Reviewing an antibody Fv against the transposon-encoded protein TnpW

The site on TnpW, a transposon-encoded protein from unclassified Lachnospiraceae, posed a problem of mixed chemistry. Acidic and basic side chains lay among a few hydrophobic ones across strands, loops and a helix, so a binder had to cover the greasy spots while pairing the nearby charges. Every structure and binding outcome here came from computation, with no experiment behind it.

Target, possibly one domain of the protein: MAQKYQIGDTAYIVESNRFIRDVKITKHIAGSYIIKFVDSGGGIRVHESRLFPSEEDANNMLKERAYHNSC

Starting Fv: VH: QVQLVQSGAEVKKPGASVKVSCKASGYSILNLTIHWVRQAPGQRLEWMGWIFLFNGETKYSQKFQGRVTITRDTSASTAYMELSSLRSEDTAVYYCAGGRSYEGRNVYFKYWGQGTLVTVSS VL: DIQMTQSPSTLSASVGDRVTITCRASQSIDSKLAWYQQKPGKAPKLLIYDADDLQSGVPSRFSGSGSGTEFTLTISSLQPDDFATYYCQQAGSDPLTFGQGTKVEIK

Computed backbone of the complex, before any changes:
Amino acid sequence: MAQKYQIGDTAYIVESNRFIRDVKITKHIAGSYIIKFVDSGGGIRVHESRLFPSEEDANNMLKERAYHNSC
Amino acid sequence: QVQLVQSGAEVKKPGASVKVSCKASGYSILNLTIHWVRQAPGQRLEWMGWIFLFNGETKYSQKFQGRVTITRDTSASTAYMELSSLRSEDTAVYYCAGGRSYEGRNVYFKYWGQGTLVTVSS
Amino acid sequence: DIQMTQSPSTLSASVGDRVTITCRASQSIDSKLAWYQQKPGKAPKLLIYDADDLQSGVPSRFSGSGSGTEFTLTISSLQPDDFATYYCQQAGSDPLTFGQGTKVEIK
Repeated sequence: MAQKYQIGDTAYIVESNRFIRDVKITKHIAGSYIIKFVDSGGGIRVHESRLFPSEEDANNMLKERAYHNSC
Repeated sequence: QVQLVQSGAEVKKPGASVKVSCKASGYSILNLTIHWVRQAPGQRLEWMGWIFLFNGETKYSQKFQGRVTITRDTSASTAYMELSSLRSEDTAVYYCAGGRSYEGRNVYFKYWGQGTLVTVSS
Repeated sequence: DIQMTQSPSTLSASVGDRVTITCRASQSIDSKLAWYQQKPGKAPKLLIYDADDLQSGVPSRFSGSGSGTEFTLTISSLQPDDFATYYCQQAGSDPLTFGQGTKVEIK
């Protein structure tokens, strides 16, 4: 699959449908990435669809989810 | 895009107290951990403690325990640091600093306030 | 408490020079070290976290290395914007502690 993020990039992930966390891309594996949480150093594998290139994009997803959950 | 804006400079006499505010703005503010760090003139930075904005949990440097109180007002997205029984050696620039965390754990300071000079003189 | 010692305390350099700053911990902190840049009258700015991870927006001429007790910040080609004081900070144990700083001055 085409590689959206490069190793070393900073990206963002939404947790608990309310929090943005900063991550660093450490590896690319076929549509997925190994990421490192900036605040703790822990790493997980996530699908590309869970990553956001900016805080604004992540926040827009949070606002979108909050609207749908309140209905 | 997180910004930390601190209250203005203070001049105090020995024995008084000072309370410095740190207002956070930007996205996902509640999962910030806000640390307080001071820098006396010509000296290294010195960590004082932190607060996790989401739940108000605090931790204090043992050096300052008993003199420092860190609090928050979540409705104003603001942390406060109060230092009591001021001495001349407490003269320093006081910074709030921190980053986003999970369960309060943050150890690298991505965001910094502009600093607040506190001068303690007789 | 973990004591952090930087060397040198002051460094004179010219634009284009390769600059190396060392930070030593009194006990092992694995890779739990950050580097900050501070200019007069300004708050510190995070450059490197976790020993060798470049913070977003920081120029690639900055790099970090080391583990355990000895760490190095390198500026591969010094620029005018890089004249500042640099601090290391350990995150291996509480209380978080900082080095005494290294001032990089124009030669």

Binder residues carry the prefix HC or LC for heavy or light chain, and unprefixed residues belong to the target. Numbering is sequential along each chain. Each variant was compared with the template, the best design up to that point.

The first variant combined HC p.Arg100Asn, p.Tyr102Asn and p.Arg105Phe in CDR-H3. HC Arg100 had packed on Ile20 and formed salt bridges with Asp22 and Glu55, HC Tyr102 had met Arg21 and Asp39, and HC Arg105 had grazed Asp39. Computed binding went down sharply, and no reliable pose emerged. Losing positive charge beside acidic residues was a plausible cause, though the mutations could not be separated.

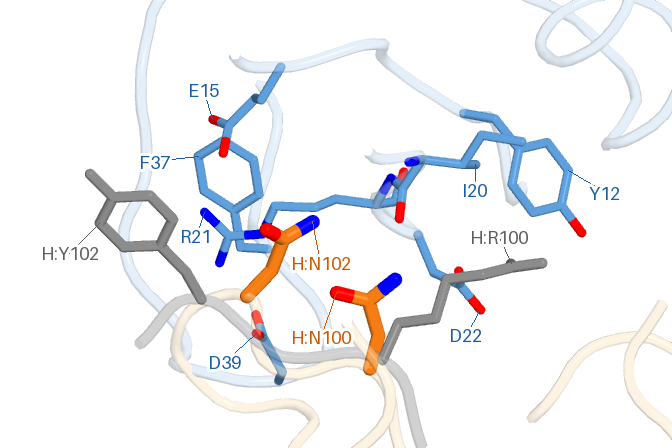
HC p.Tyr102Asn and p.Arg100Asn are overlaid on the template's pose near Ile20, Arg21, Asp22 and Asp39, with old side chains gray, new ones orange and target residues blue. The close-ups each come from a single predicted structure, whose polar contacts are dashed; the discussion ignores those that don't recur across predictions.

HC p.Arg105Phe, p.Asn106Arg and p.Val107Ala replaced a stretch that had only brushed Asp39. This variant underperformed badly in silico and could not be placed with confidence. Such light contacts did not explain the loss, which may have reflected altered loop shape.

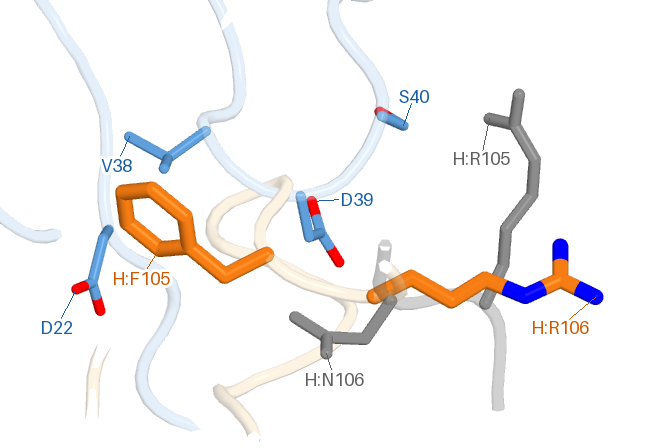
HC p.Asn106Arg and p.Arg105Phe are overlaid on the template's pose near Val38, Asp39 and Ser40.

Next came HC p.Tyr27Arg and p.Ser28Val with LC p.Asp53Tyr. HC Tyr27 had rested on the helix at Glu55, Glu56 and Asn59, HC Ser28 had hydrogen-bonded to the Ile20 backbone, and LC Asp53 had paired with Lys24 and Lys36. Predicted affinity was far lower, with no dependable pose. Removing an acid from between lysines was one possible reason.

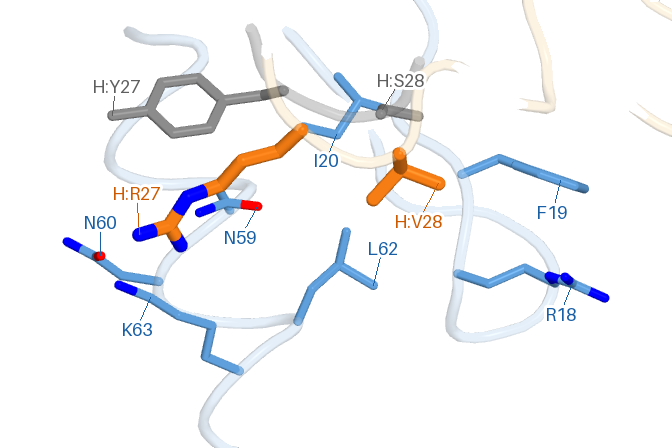
HC p.Tyr27Arg and p.Ser28Val are overlaid on the template's pose near Phe19, Ile20 and Asn59.

HC p.Ser28Gly alone removed the side chain that had packed on Ile20 and bonded to its backbone. The modelled interface improved greatly, and this became the template. The glycine hardly touched the target, but HC Arg100 gained packing on Glu55, while HC Tyr102 reached Phe19 and hydrogen-bonded to Ser16. LC Asp50 lost its packing on Lys36. A smaller, more flexible residue probably let the heavy chain settle more favorably.

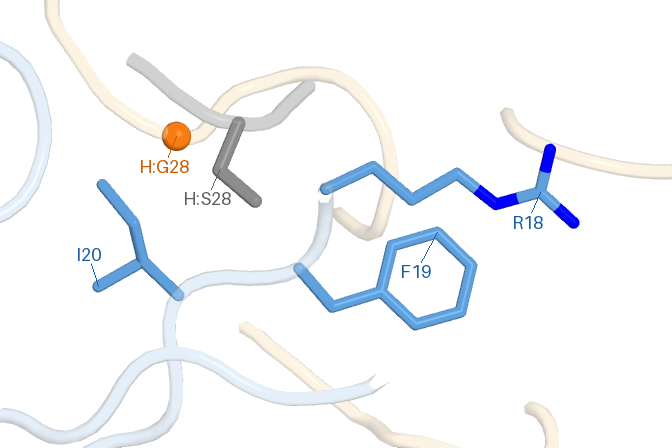
HC p.Ser28Gly is shown with Arg18, Phe19 and Ile20.

HC p.Tyr27Phe took the hydroxyl off the ring lying against Glu55, Glu56 and Asn59. Computed binding was essentially unchanged, and the template stayed. Phenylalanine made the same contacts, suggesting that the hydroxyl added little.

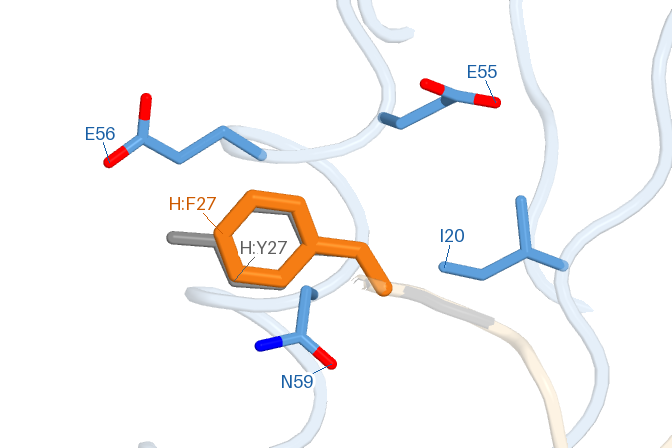
HC p.Tyr27Phe is shown beside Glu55, Glu56 and Asn59.

HC p.Tyr27Phe was then joined by HC p.Leu30Ile and p.Phe54Trp, at positions that had both packed on Arg18 and Phe19. The combination outperformed the template in silico, and all three mutations were carried forward. The contact partners stayed the same. Since the first mutation had been neutral alone, a closer fit around Arg18 and Phe19 seemed likely, but neither of the others could be credited individually.

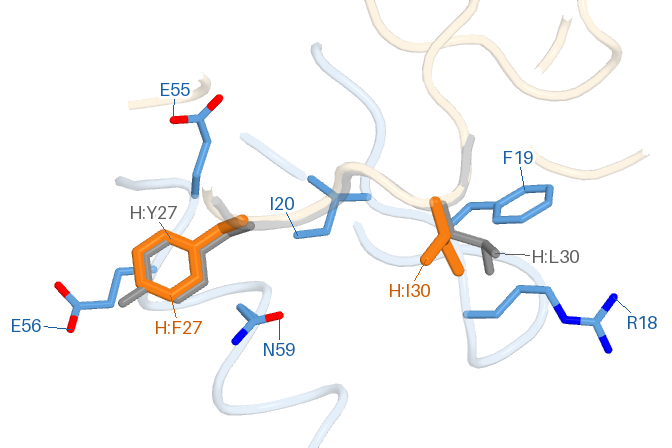
HC p.Tyr27Phe and p.Leu30Ile are shown with Arg18, Phe19, Glu55, Glu56 and Asn59.

Another variant carried HC p.Phe27Gln, HC p.Ser101Asn and LC p.Asp50Glu. The old residues had, respectively, lain on the helix, packed on Asp39 and formed a salt bridge with Lys36. Predicted affinity held level, so the template was retained. Glutamine kept the helix contacts, asparagine barely reached Asp39, and glutamate lost the bridge. HC Glu103 newly engaged Arg21 and Asp39, perhaps offsetting those losses.

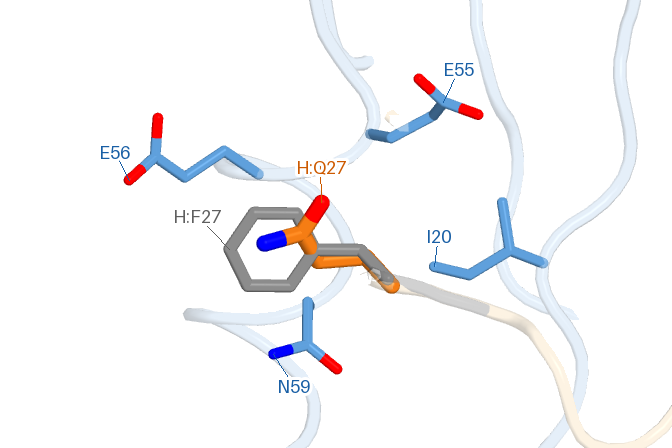
HC p.Phe27Gln is shown beside Glu55, Glu56 and Asn59.

HC p.Arg100Glu and p.Tyr102His were tried with LC p.Leu54Ile. HC Arg100 had bridged Asp22 and Glu55, HC Tyr102 had touched Glu15, Ser16, Phe19, Arg21 and Asp39, and the LC Leu54 backbone had bonded to Lys24. The modelled interface deteriorated severely, leaving no trustworthy pose. Repulsion from placing an acid between acids was a likely contributor.

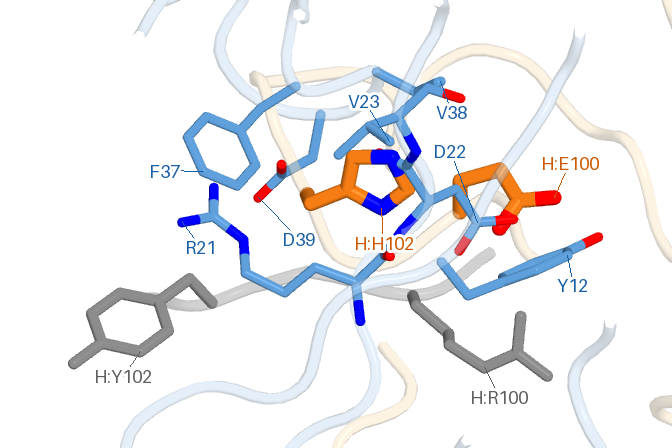
HC p.Tyr102His and p.Arg100Glu are overlaid on the template's pose near Arg21, Asp22 and Asp39.

HC p.Asn31Lys replaced an amide that had packed on Phe19 and hydrogen-bonded to the Ile20 backbone. It was predicted to impair binding. Lysine kept the packing but lost the bond. HC Ile30, HC Ser101 and HC Tyr102 also lost contacts, although HC Lys110 gained a salt bridge with Glu55. The short amide apparently suited the target's backbone better than a long amine.

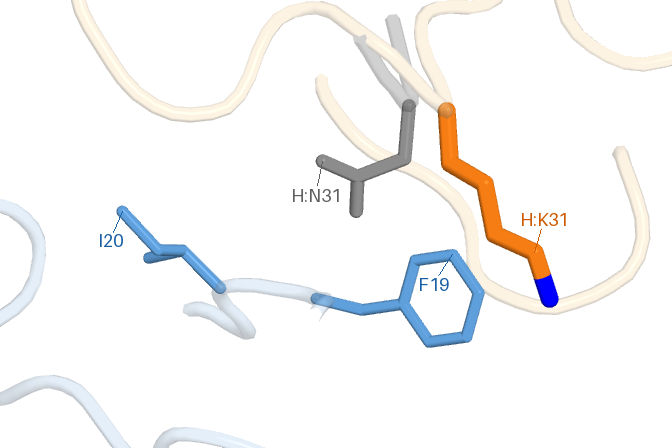
HC p.Asn31Lys is shown with Phe19 and Ile20.

HC p.Tyr102Asn, now alone, removed the ring that had packed on Glu15, Phe19 and Arg21 and bonded to Ser16. Computed binding went down steeply. Asparagine hydrogen-bonded to Glu15 and still touched Arg21, but the Phe19, Ser16 and Asp39 contacts disappeared, as did the bond from HC Tyr111 to Glu55. New contacts with Asp39 and Ser40 elsewhere evidently could not replace a broad aromatic surface.

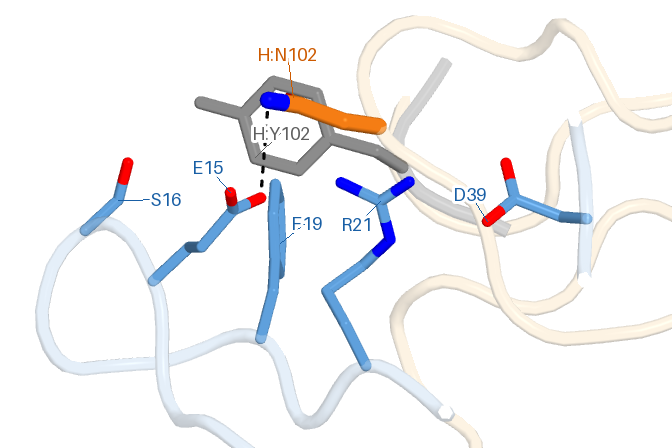
HC p.Tyr102Asn is shown among Glu15, Ser16, Phe19, Arg21 and Asp39.

HC p.Asn106Thr changed a residue with no stable target contact. Predicted affinity was higher, and the variant became the template. Threonine only skimmed Asp39, but the backbones of HC Glu103 and HC Gly104 now hydrogen-bonded to it, while HC Ser101 lost its packing there. The branched side chain may have favored a loop shape that presented those backbone groups.

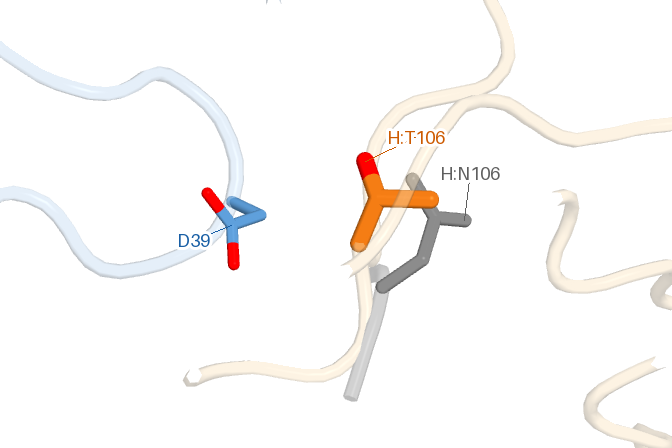
HC p.Asn106Thr is shown near Asp39.

HC p.Tyr102Ile put an aliphatic side chain where the ring had spanned Glu15, Ser16, Phe19 and Arg21. The variant underperformed in silico. Isoleucine kept Phe19, Arg21 and the backbone bond to Asp39 but missed Glu15 and Ser16. HC Glu103 and HC Gly104 released Asp39, and LC Tyr49 left Lys24. Hydrophobicity seemed to supply only part of what tyrosine offered.

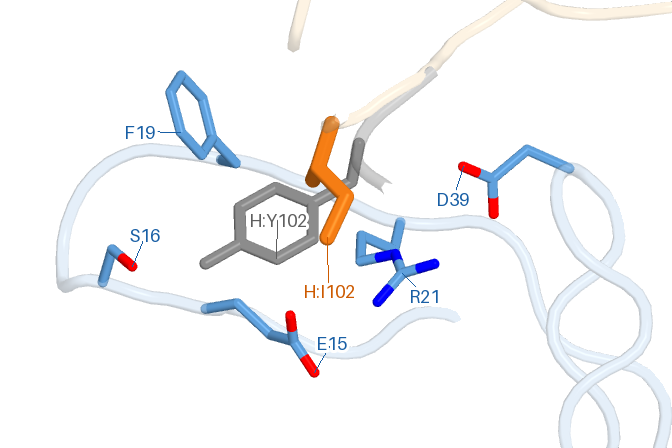
HC p.Tyr102Ile is shown among Glu15, Ser16, Phe19, Arg21 and Asp39.

HC p.Gly104Lys and p.Arg105Tyr accompanied the framework mutation LC p.Tyr49Trp. HC Gly104 had bonded to Asp39, HC Arg105 had brushed it, and LC Tyr49 had packed on Lys24 and Val38. Predicted affinity was much lower. Neither new HC residue held a steady contact. Tryptophan added Lys36 to its partners, but the LC Leu54 bond to Lys24 was lost. Loop distortion or LC crowding could each have contributed.

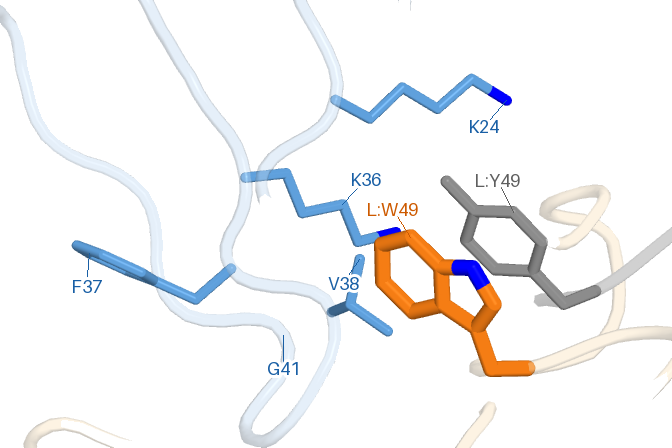
LC p.Tyr49Trp is shown with Lys24, Lys36 and Val38.

HC p.Arg105Asn shortened and neutralized a side chain that had scarcely touched Asp39. The modelled interface deteriorated. Asparagine grazed Asp39 and Ser40, while the bonds from HC Glu103 and HC Gly104 to Asp39 vanished. A long, positive side chain may have helped hold the loop near that acid.

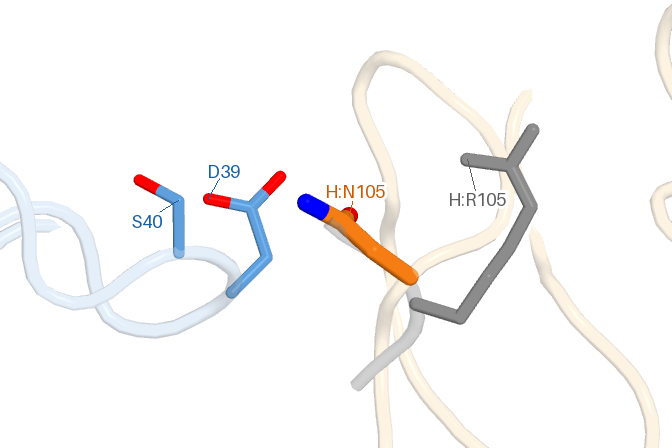
HC p.Arg105Asn is shown near Asp39 and Ser40.

HC p.Gly28Ile, p.Ile30Leu and p.Arg105Lys were combined. The old residues had, respectively, skimmed Ile20, packed on Arg18 and Phe19, and brushed Asp39. The set was predicted to impair binding substantially. HC Ile28 reached Asn59, Leu62 and Lys63, and HC Lys105 still brushed Asp39, but HC Leu30 lost Arg18 and HC Arg100 lost its bridge to Asp22. Bulk at HC position 28 may have displaced the heavy chain, though it was not tested alone.

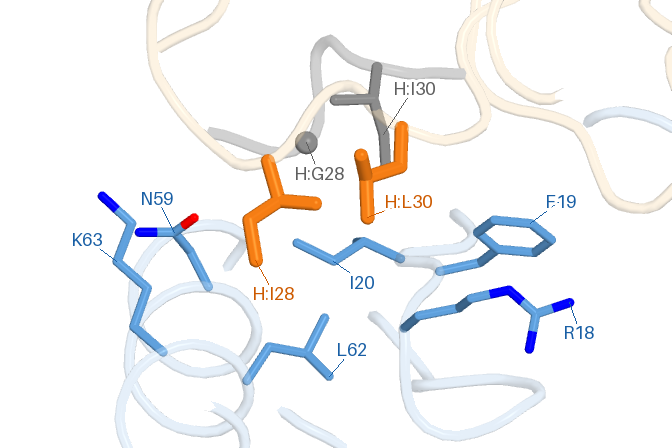
HC p.Gly28Ile and p.Ile30Leu are shown with Arg18, Phe19, Asn59, Leu62 and Lys63.

HC p.Asn31Thr, p.Ser101Lys and p.Tyr111Asn altered the contact with Phe19 and the Ile20 backbone, a faint touch on Asp39, and a hydrogen bond to Glu55, respectively. Computed binding went down heavily, and the pose was too uncertain to read. Disturbing separate hydrogen-bonding residues at once may have been responsible.

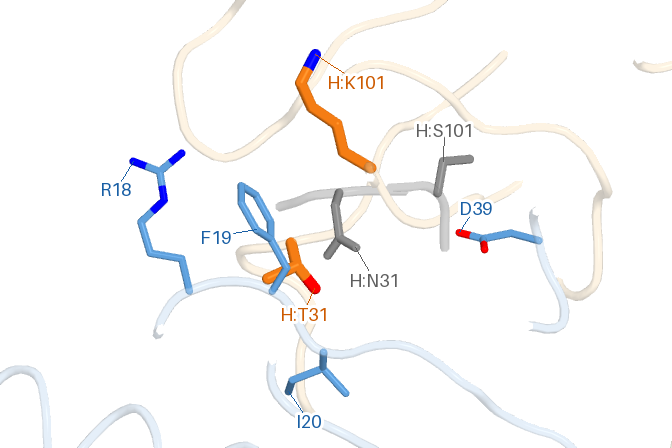
HC p.Asn31Thr and p.Ser101Lys are overlaid on the template's pose near Phe19, Ile20 and Asp39.

HC p.Arg105Lys alone exchanged the arginine that grazed Asp39 for another long cation. Predicted affinity was about the same, and the template stood. Lysine made the same faint contact, consistent with charge or length mattering more than the guanidinium group.

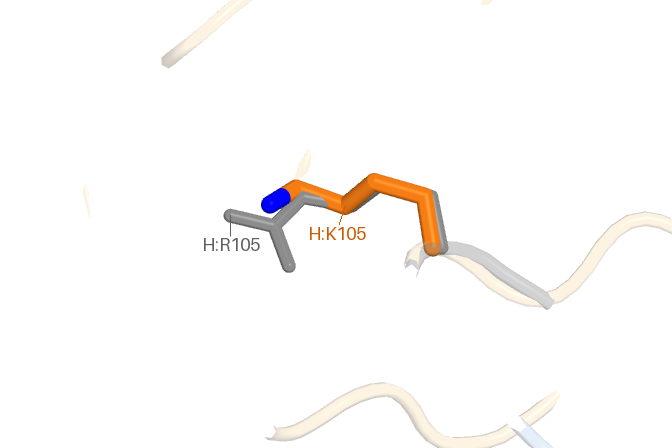
HC p.Arg105Lys is shown with no target residue close enough to be drawn.

The best design overall carried HC p.Tyr27Phe, p.Ser28Gly, p.Leu30Ile, p.Phe54Trp and p.Asn106Thr, with the LC unchanged. It far outperformed the start in silico, and its interface was predicted with confidence.

Final Fv: VH: QVQLVQSGAEVKKPGASVKVSCKASGFGIINLTIHWVRQAPGQRLEWMGWIFLWNGETKYSQKFQGRVTITRDTSASTAYMELSSLRSEDTAVYYCAGGRSYEGRTVYFKYWGQGTLVTVSS VL: DIQMTQSPSTLSASVGDRVTITCRASQSIDSKLAWYQQKPGKAPKLLIYDADDLQSGVPSRFSGSGSGTEFTLTISSLQPDDFATYYCQQAGSDPLTFGQGTKVEIK

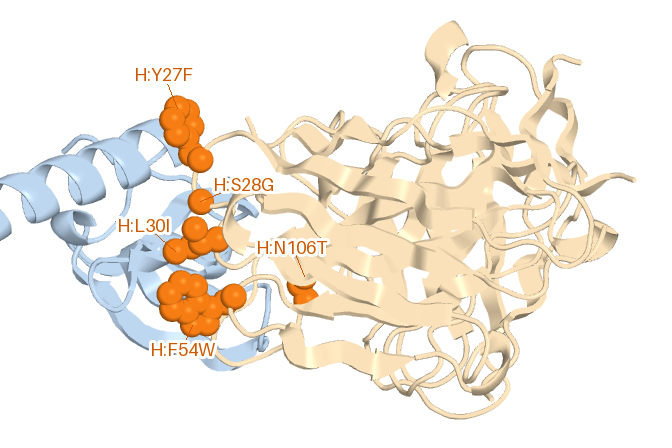
The whole final complex is shown with the target pale blue, the binder pale orange and side chains that differ from the start as orange spheres.

The predictions favored tyrosine at HC 102, spanning Glu15, Ser16, Phe19 and Arg21, and asparagine at HC 31 for the Ile20 backbone. Isoleucine at HC 30 and tryptophan at HC 54 together suited Arg18 and Phe19, while HC 27 tolerated several side chains against the helix. Glycine at HC 28, threonine at HC 106 and a long cation at HC 105 were preferred despite minimal contact, probably because they positioned other residues, including the CDR-H3 backbone around Asp39.

The modelled interface also paired HC Arg100 and HC Lys110 with Asp22, HC Arg100 and HC Tyr111 with Glu55, HC Glu103 with Arg21, and LC Asp50 and LC Asp53 with Lys36, although no single mutation tested these pairings. The predictions argued against shrinking HC 102, putting lysine at HC 31 or putting asparagine at HC 105. Less directly, from combined mutations, they disfavored bulk at HC 28 or HC 104 and loss of the charge at HC 100 or LC 53.